The surface this binder covers on its target, a GNAT family acetyltransferase from Erysipelotrichales, is a helix bearing aromatic and charged side chains, together with neighbouring strands and loops. The binder is a 64-residue minibinder with three helices.

Target: MIRNADTQDASFVYACLCNLEDCTLDRKVFEAGYKQQLADTSLSMLVLEHEKQPCGYMSIRTLYHLHHCARIAVIEELYISRNARGNGWGRAMMEYAVQYAQAQGCVQLELSSSCAREGAHAFYKRVGMSCSHYKFTRNI

Starting binder: GKMSLSELLKHDLSDEQMKLVAKALVEANPQNGKKGMTEKQYEQAVFAFLRANSKDMREFLEKQ

A model of the two together, with the target as the first chain:
Amino acid sequence: MIRNADTQDASFVYACLCNLEDCTLDRKVFEAGYKQQLADTSLSMLVLEHEKQPCGYMSIRTLYHLHHCARIAVIEELYISRNARGNGWGRAMMEYAVQYAQAQGCVQLELSSSCAREGAHAFYKRVGMSCSHYKFTRNI
Amino acid sequence: GKMSLSELLKHDLSDEQMKLVAKALVEANPQNGKKGMTEKQYEQAVFAFLRANSKDMREFLEKQ
Repeated sequence: MIRNADTQDASFVYACLCNLEDCTLDRKVFEAGYKQQLADTSLSMLVLEHEKQPCGYMSIRTLYHLHHCARIAVIEELYISRNARGNGWGRAMMEYAVQYAQAQGCVQLELSSSCAREGAHAFYKRVGMSCSHYKFTRNI
Repeated sequence: GKMSLSELLKHDLSDEQMKLVAKALVEANPQNGKKGMTEKQYEQAVFAFLRANSKDMREFLEKQ
């Protein structure tokens, strides 16, 4: 089942994002941000649940990009637990994001992936994503 | 039915079949916070959508 996240999913999502980022996130800062994001209508926060167990998390933001002259959807996070990988849910979650974005009037789906995640890059290409841009970052 | 949603997703579905499955997953999401929808009820809604919206999917599901 793919359902909306709620307040009771905070600990599961925290664990997902700690795994995704390979670090320990500050719990108090996370909880405040999570509550704020649950109230954000531009963000769809989704939990993959199987046999009453949460096993994946995806967040999709929709926004208008002036340089596209259109609405765009951005996958902000996507994590599937290791137990649930290789069972077709990765492909289903990506196509879910496409169908959801189309229903929201979006013309493009975007995401960013760390350069070190070569397995994830191969997966995104297999599901029809193009690697067309570099992401540049600077701490401030 | 006889086949679970997880079993369906393990099949080598075509791109057109996967698009329809994903549309069914979006439509079945209880977006209005309908508490008490079970995974079974969600799965039933997905399969009902697939049977109603594609002859090819209906025939595929009947063969399983």

All structures and outcomes here are computed, not measured. Each trial adds mutations to the running best, initially the starting binder. Mutated residues always belong to the binder, and the partners they touch to the target.

Problem 1. The binder's Lys10 rests on Asn87, Asn29 hydrogen-bonds to Asn4 and Tyr96, and Tyr42 touches Met1 and bonds to the Ile2 backbone. What do K10L, N29S and Y42W do?

Solution. Computed binding goes down sharply. Leu10 still meets Asn87, Ser29 trades Asn4 for the Ile2 backbone, and Trp42 contacts Met1, Ile2 and Trp89 without tyrosine's hydrogen bond. Extra packing may not repay the lost bonds.

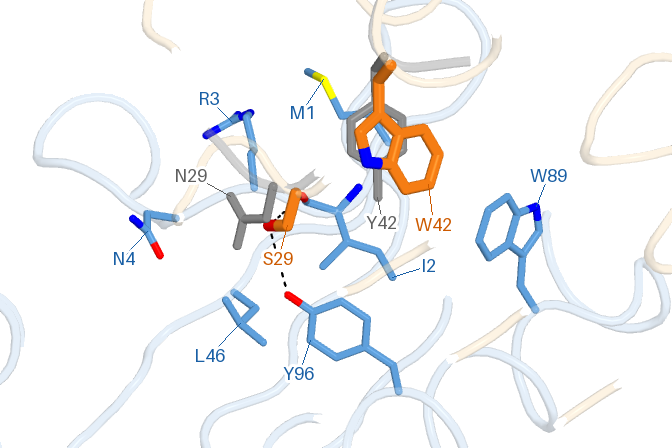
N29S and Y42W, with old side chains gray, new ones orange, and target residues including Ile2, Asn4 and Tyr96 blue. These views use one predicted model apiece and draw its polar contacts as dashes; only those that persist from model to model count as bonds in the text.

Problem 2. The binder's Asp15 forms a salt bridge with Arg91, Met18 lies against Arg91, Ala92 and Glu95, and Glu39 bonds to the backbone of Glu51 and Lys52. How do D15L, M18F and E39H fare?

Solution. They are predicted to impair binding severely. No reliable pose emerges, so the removed salt bridge is only one suspect.

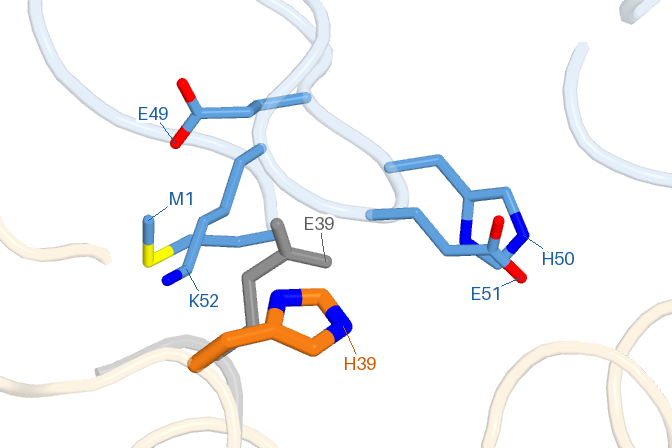
E39H overlaid near target Glu49, His50, Glu51 and Lys52.

Problem 3. What if K19S, at a lysine touching Glu95, joins N29S and Y42I, at the residues bonded to Asn4, Tyr96 and Ile2?

Solution. Computed binding goes down. Ser19 gains a hydrogen bond to Glu95, but Ser29 keeps only Tyr96 and Ile42 only Met1, which probably loosens the hold on the target's first strand.

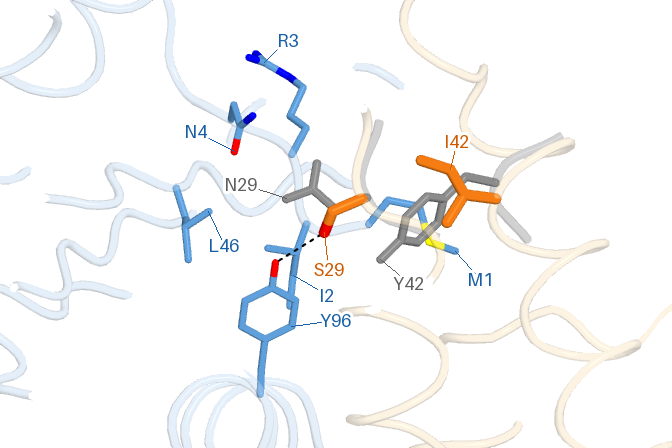
N29S and Y42I with target Met1, Ile2, Asn4 and Tyr96.

Problem 4. The binder's Lys10 meets Asn87, Leu25 leans on Tyr96, and Met37 grazes Met1. What follows from K10Q, L25V and M37E?

Solution. Computed binding goes far down, leaving the pose uncertain. Valine is shorter than leucine and less suited to helices, though its effect is not isolated here.

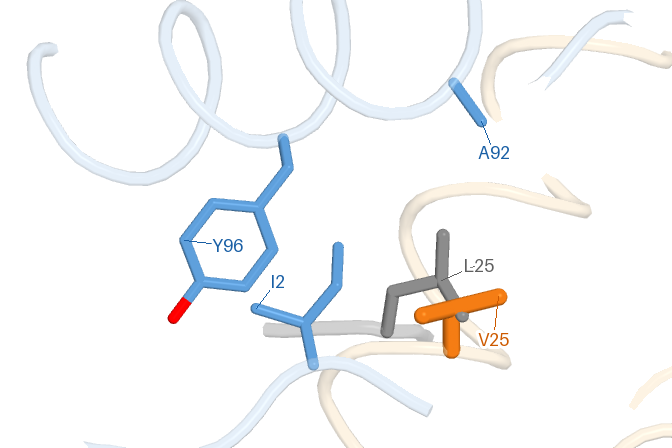
L25V beside target Ile2, Ala92 and Tyr96.

Problem 5. Leu9, in the binder's first helix, nestles against Gly88, Trp89 and Ala92. How does L9G do alongside M37I and Y42M, both at positions facing Met1?

Solution. The set is predicted to impair binding greatly, and the binder cannot be placed reliably. Glycine removes a hydrophobic side chain and tends to destabilize helices, either of which could contribute.

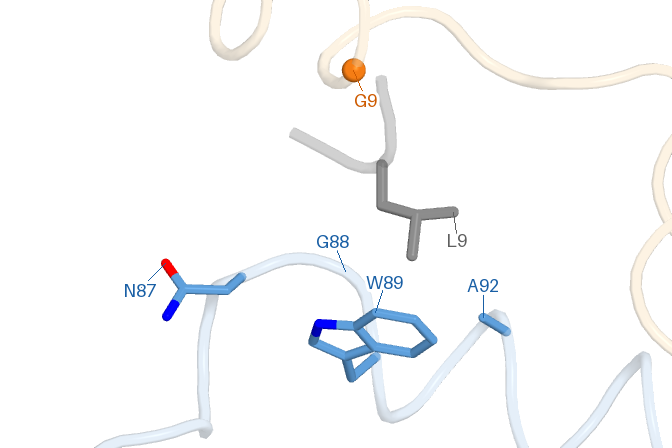
L9G overlaid near target Gly88, Trp89 and Ala92.

Problem 6. In the binder's second helix, Leu25 touches Tyr96, while Gly33 has no lasting partner. What about L25M with G33Q?

Solution. Computed binding goes down steeply. Without a dependable pose, there are no contacts to explain why.

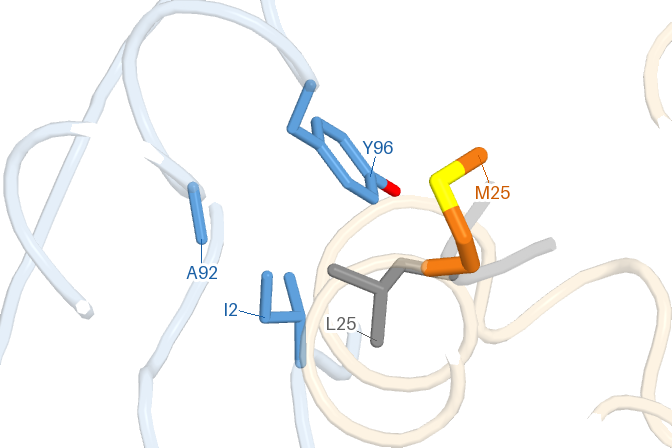
L25M overlaid near target Ile2, Ala92 and Tyr96.

Problem 7. The binder's Glu39 bonds to the backbone of Glu51 and Lys52 but sits near the like-charged Glu49, and Tyr42 bonds to Ile2. What happens with E39Y and Y42I?

Solution. The pair is predicted to impair binding. Tyr39 lies against Met1, Glu49 and Lys52, and Ile42 against Met1. Both positions lose their hydrogen bonds, which may outweigh any relief from repulsion.

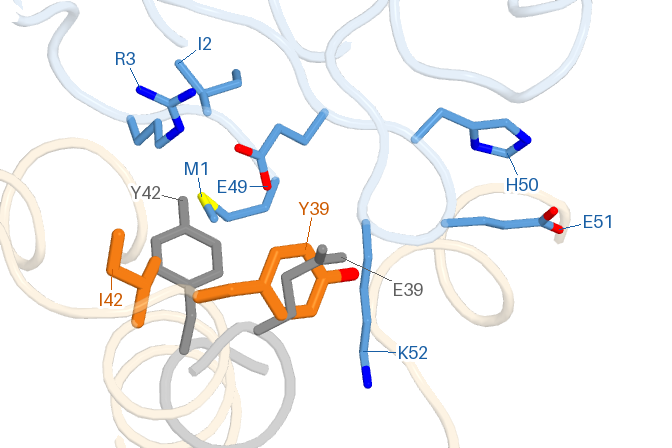
E39Y and Y42I with target Met1, Ile2, Glu49 and Lys52.

Problem 8. The binder's Lys19 touches Glu95, and Glu39 lies by Glu49 and Glu51. What comes of reversing both charges with K19E and E39K?

Solution. Computed binding goes down a long way, with no trustworthy pose. Glu19 may repel the target's Glu95, and lysine cannot accept hydrogen bonds as glutamate does.

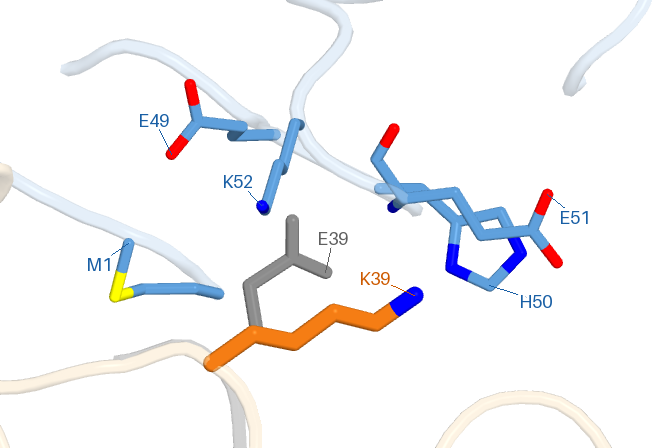
E39K overlaid near target Glu49, Glu51 and Lys52.

Problem 9. The binder's Ser6 hydrogen-bonds to His50, and Lys10 contacts Asn87. How do S6K and K10S change things?

Solution. They are predicted to impair binding heavily. The pose is unresolved, but lysine might crowd the target's His50, or serine might fall short of Asn87.

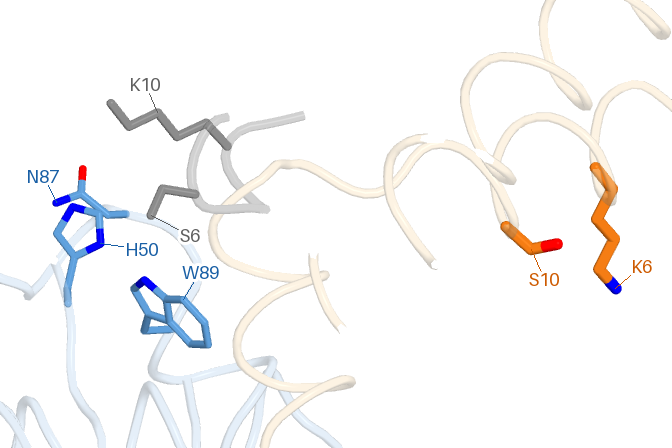
S6K and K10S overlaid near target His50, Asn87 and Trp89.

Problem 10. The binder's Leu25 touches Tyr96, Val26 touches Tyr96 and Tyr100, and Ala52 has no consistent contact. What do L25M, V26L and A52E bring?

Solution. Computed binding goes up, and this becomes the running best. Met25 adds Ile2 and Leu26 adds Gln99 to the existing contacts, while Glu52 finds no regular partner and the binder's Ser6 loses its bond to His50. Longer hydrophobic side chains plausibly cover the area around the target's Tyr96 better, though no single mutation can take the credit.

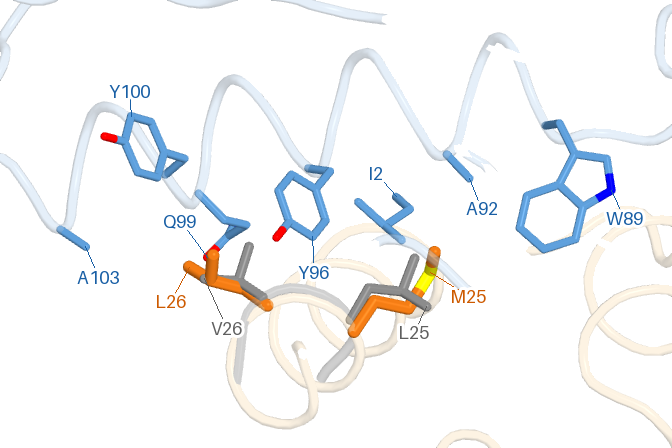
V26L and L25M with target Ile2, Tyr96, Gln99 and Tyr100.

Problem 11. Late in the binder's second helix, Pro30 rests on Arg3, and Gly33 lacks a partner. What is the effect of P30K and G33Q?

Solution. They are predicted to improve binding, and both join the running best. Lys30 makes no lasting contact, but Gln33 takes over Asn4 from the binder's Gln31. The binder's Asn29 now reaches Arg3, and its Tyr42 presses against Ile2. Removing proline may let the helix settle along the strand. L25M and G33Q, which fared badly together in trial 6, are now both present, so their effect seems to depend on context.

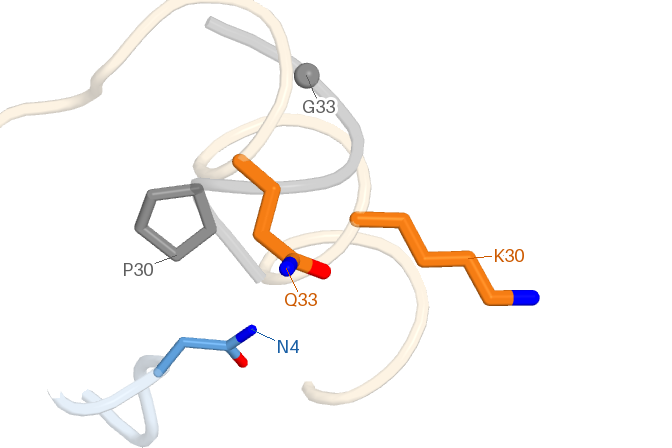
P30K and G33Q with target Asn4.

Problem 12. The binder's Leu5 lies on Trp89, and Leu26 on Tyr96, Gln99 and Tyr100. Where do L5I and L26F lead?

Solution. Computed binding is essentially unchanged, so the running best stays. Ile5 keeps Trp89, and Phe26 extends to Ala103. These positions appear to tolerate other hydrophobic shapes, but more contact brings no clear gain.

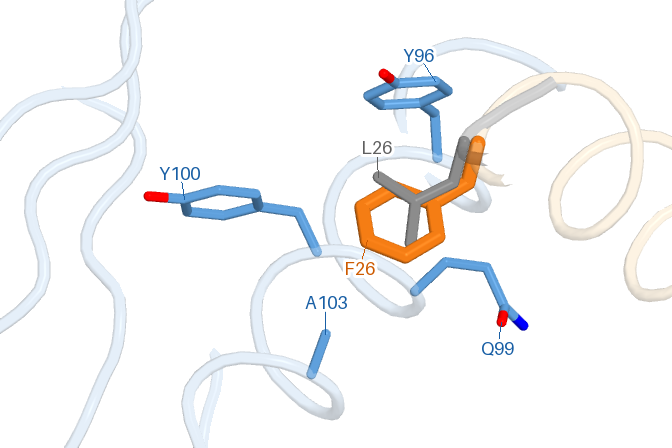
L26F among target Tyr96, Gln99, Tyr100 and Ala103.

Problem 13. The binder's Leu9 sits against Gly88, Trp89 and Ala92, while Asn29 touches Arg3 and bonds to Asn4 and Tyr96. What if L9E and N29K put charges there?

Solution. Computed binding goes down drastically, and no convincing pose remains. Burying glutamate is probably costly, and lysine is unlikely to reproduce asparagine's bonds.

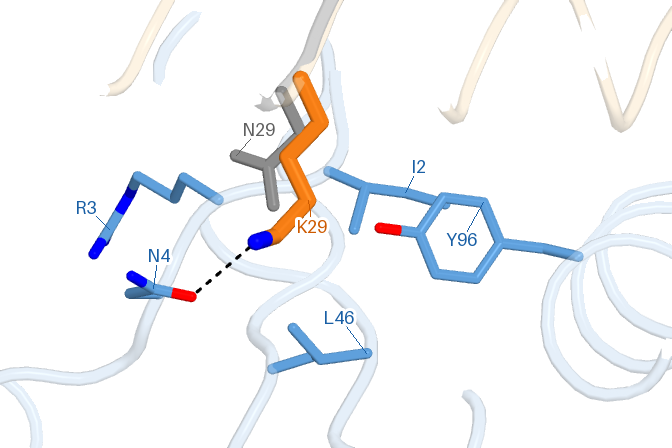
N29K near target Arg3, Asn4 and Tyr96.

Problem 14. The binder holds Arg91 through the Leu13 backbone and the Asp15 salt bridge, and its Lys23 touches Gln99. How do L13F, D15Y and K23R perform?

Solution. They are predicted to impair binding. Arg23 keeps Gln99, but Phe13 only brushes Arg91, Tyr15 skims Glu95, and the binder's Ser14 loses its backbone bond to Arg91. Releasing that arginine is the likely cost.

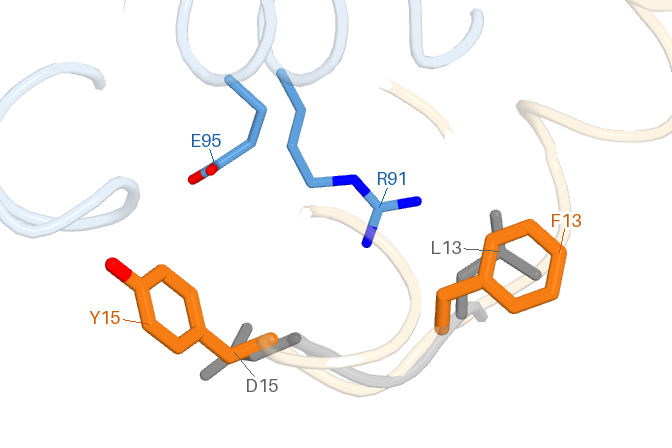
D15Y and L13F with target Arg91 and Glu95.

Problem 15. With the binder's Leu9 against Gly88, Trp89 and Ala92, and Lys19 against Glu95, what do L9H and K19M do?

Solution. Computed binding goes down sharply. His9 keeps Trp89 and Ala92 but loses Gly88, and Met19 hardly reaches Glu95 or Gln99. A polar ring may fit poorly, and losing a positive charge near the target's Glu95 may add to the cost.

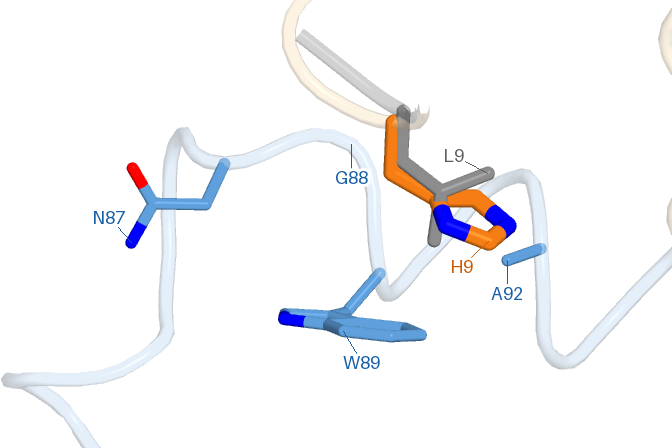
L9H beside target Gly88, Trp89 and Ala92.

Problem 16. The binder's Leu9 occupies that same patch, the Leu13 backbone bonds to Arg91, and Tyr42 holds Met1 and Ile2. What results from L9M, L13F and Y42S?

Solution. The trio is predicted to impair binding greatly. Met9 gains a backbone bond to Gly88 but leaves Ala92, and Ser42 touches only Met1; these losses may explain the drop. Phe13 keeps its bond to Arg91, suggesting that L13F alone need not release the arginine as happened in trial 14.

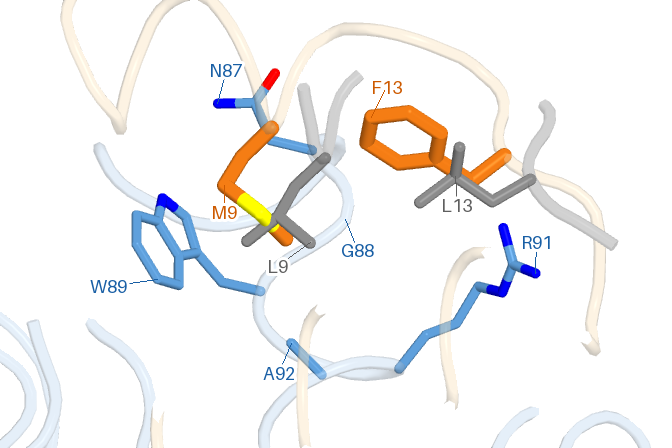
L9M and L13F with target Gly88, Trp89, Arg91 and Ala92.

The overall best comes from trial 11 and carries L25M, V26L, P30K, G33Q and A52E. Its computed binding is far above that of the start, and its interface is predicted with confidence.

Final binder: GKMSLSELLKHDLSDEQMKLVAKAMLEANKQNQKKGMTEKQYEQAVFAFLRENSKDMREFLEKQ

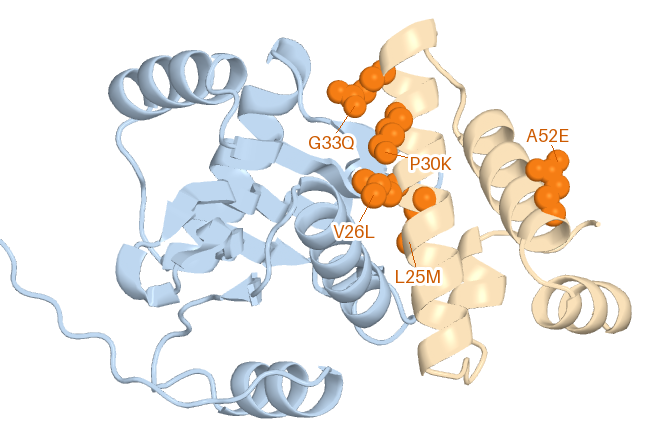
The whole final complex, with the target pale blue, the binder pale orange and side chains that differ from the start as orange spheres.

The predictions favor a hydrophobic centre along the target's helix: binder Leu5 and Leu9 on Trp89, Met18 over Ala92, and Met25 and Leu26 around Tyr96. Positions 5 and 26 appear to allow other nonpolar side chains, whereas every variant lacking Leu9 fares far worse, though always with other mutations present.

Around that centre, they favor well-placed polar groups. The binder's Asp15 and the backbone of Leu13 and Ser14 hold the target's Arg91, and its Lys19 sits by the acidic Glu95. Binder Asn29 links Asn4 to Tyr96, Gln33 meets Asn4 from a helix free of Pro30, and Glu39 and Tyr42 bond to the target's backbone. The predictions argue against glycine or polar side chains at binder position 9, against reversing the charges at 19 and 39 together, and against trading these hydrogen bonds or the salt bridge for packing alone.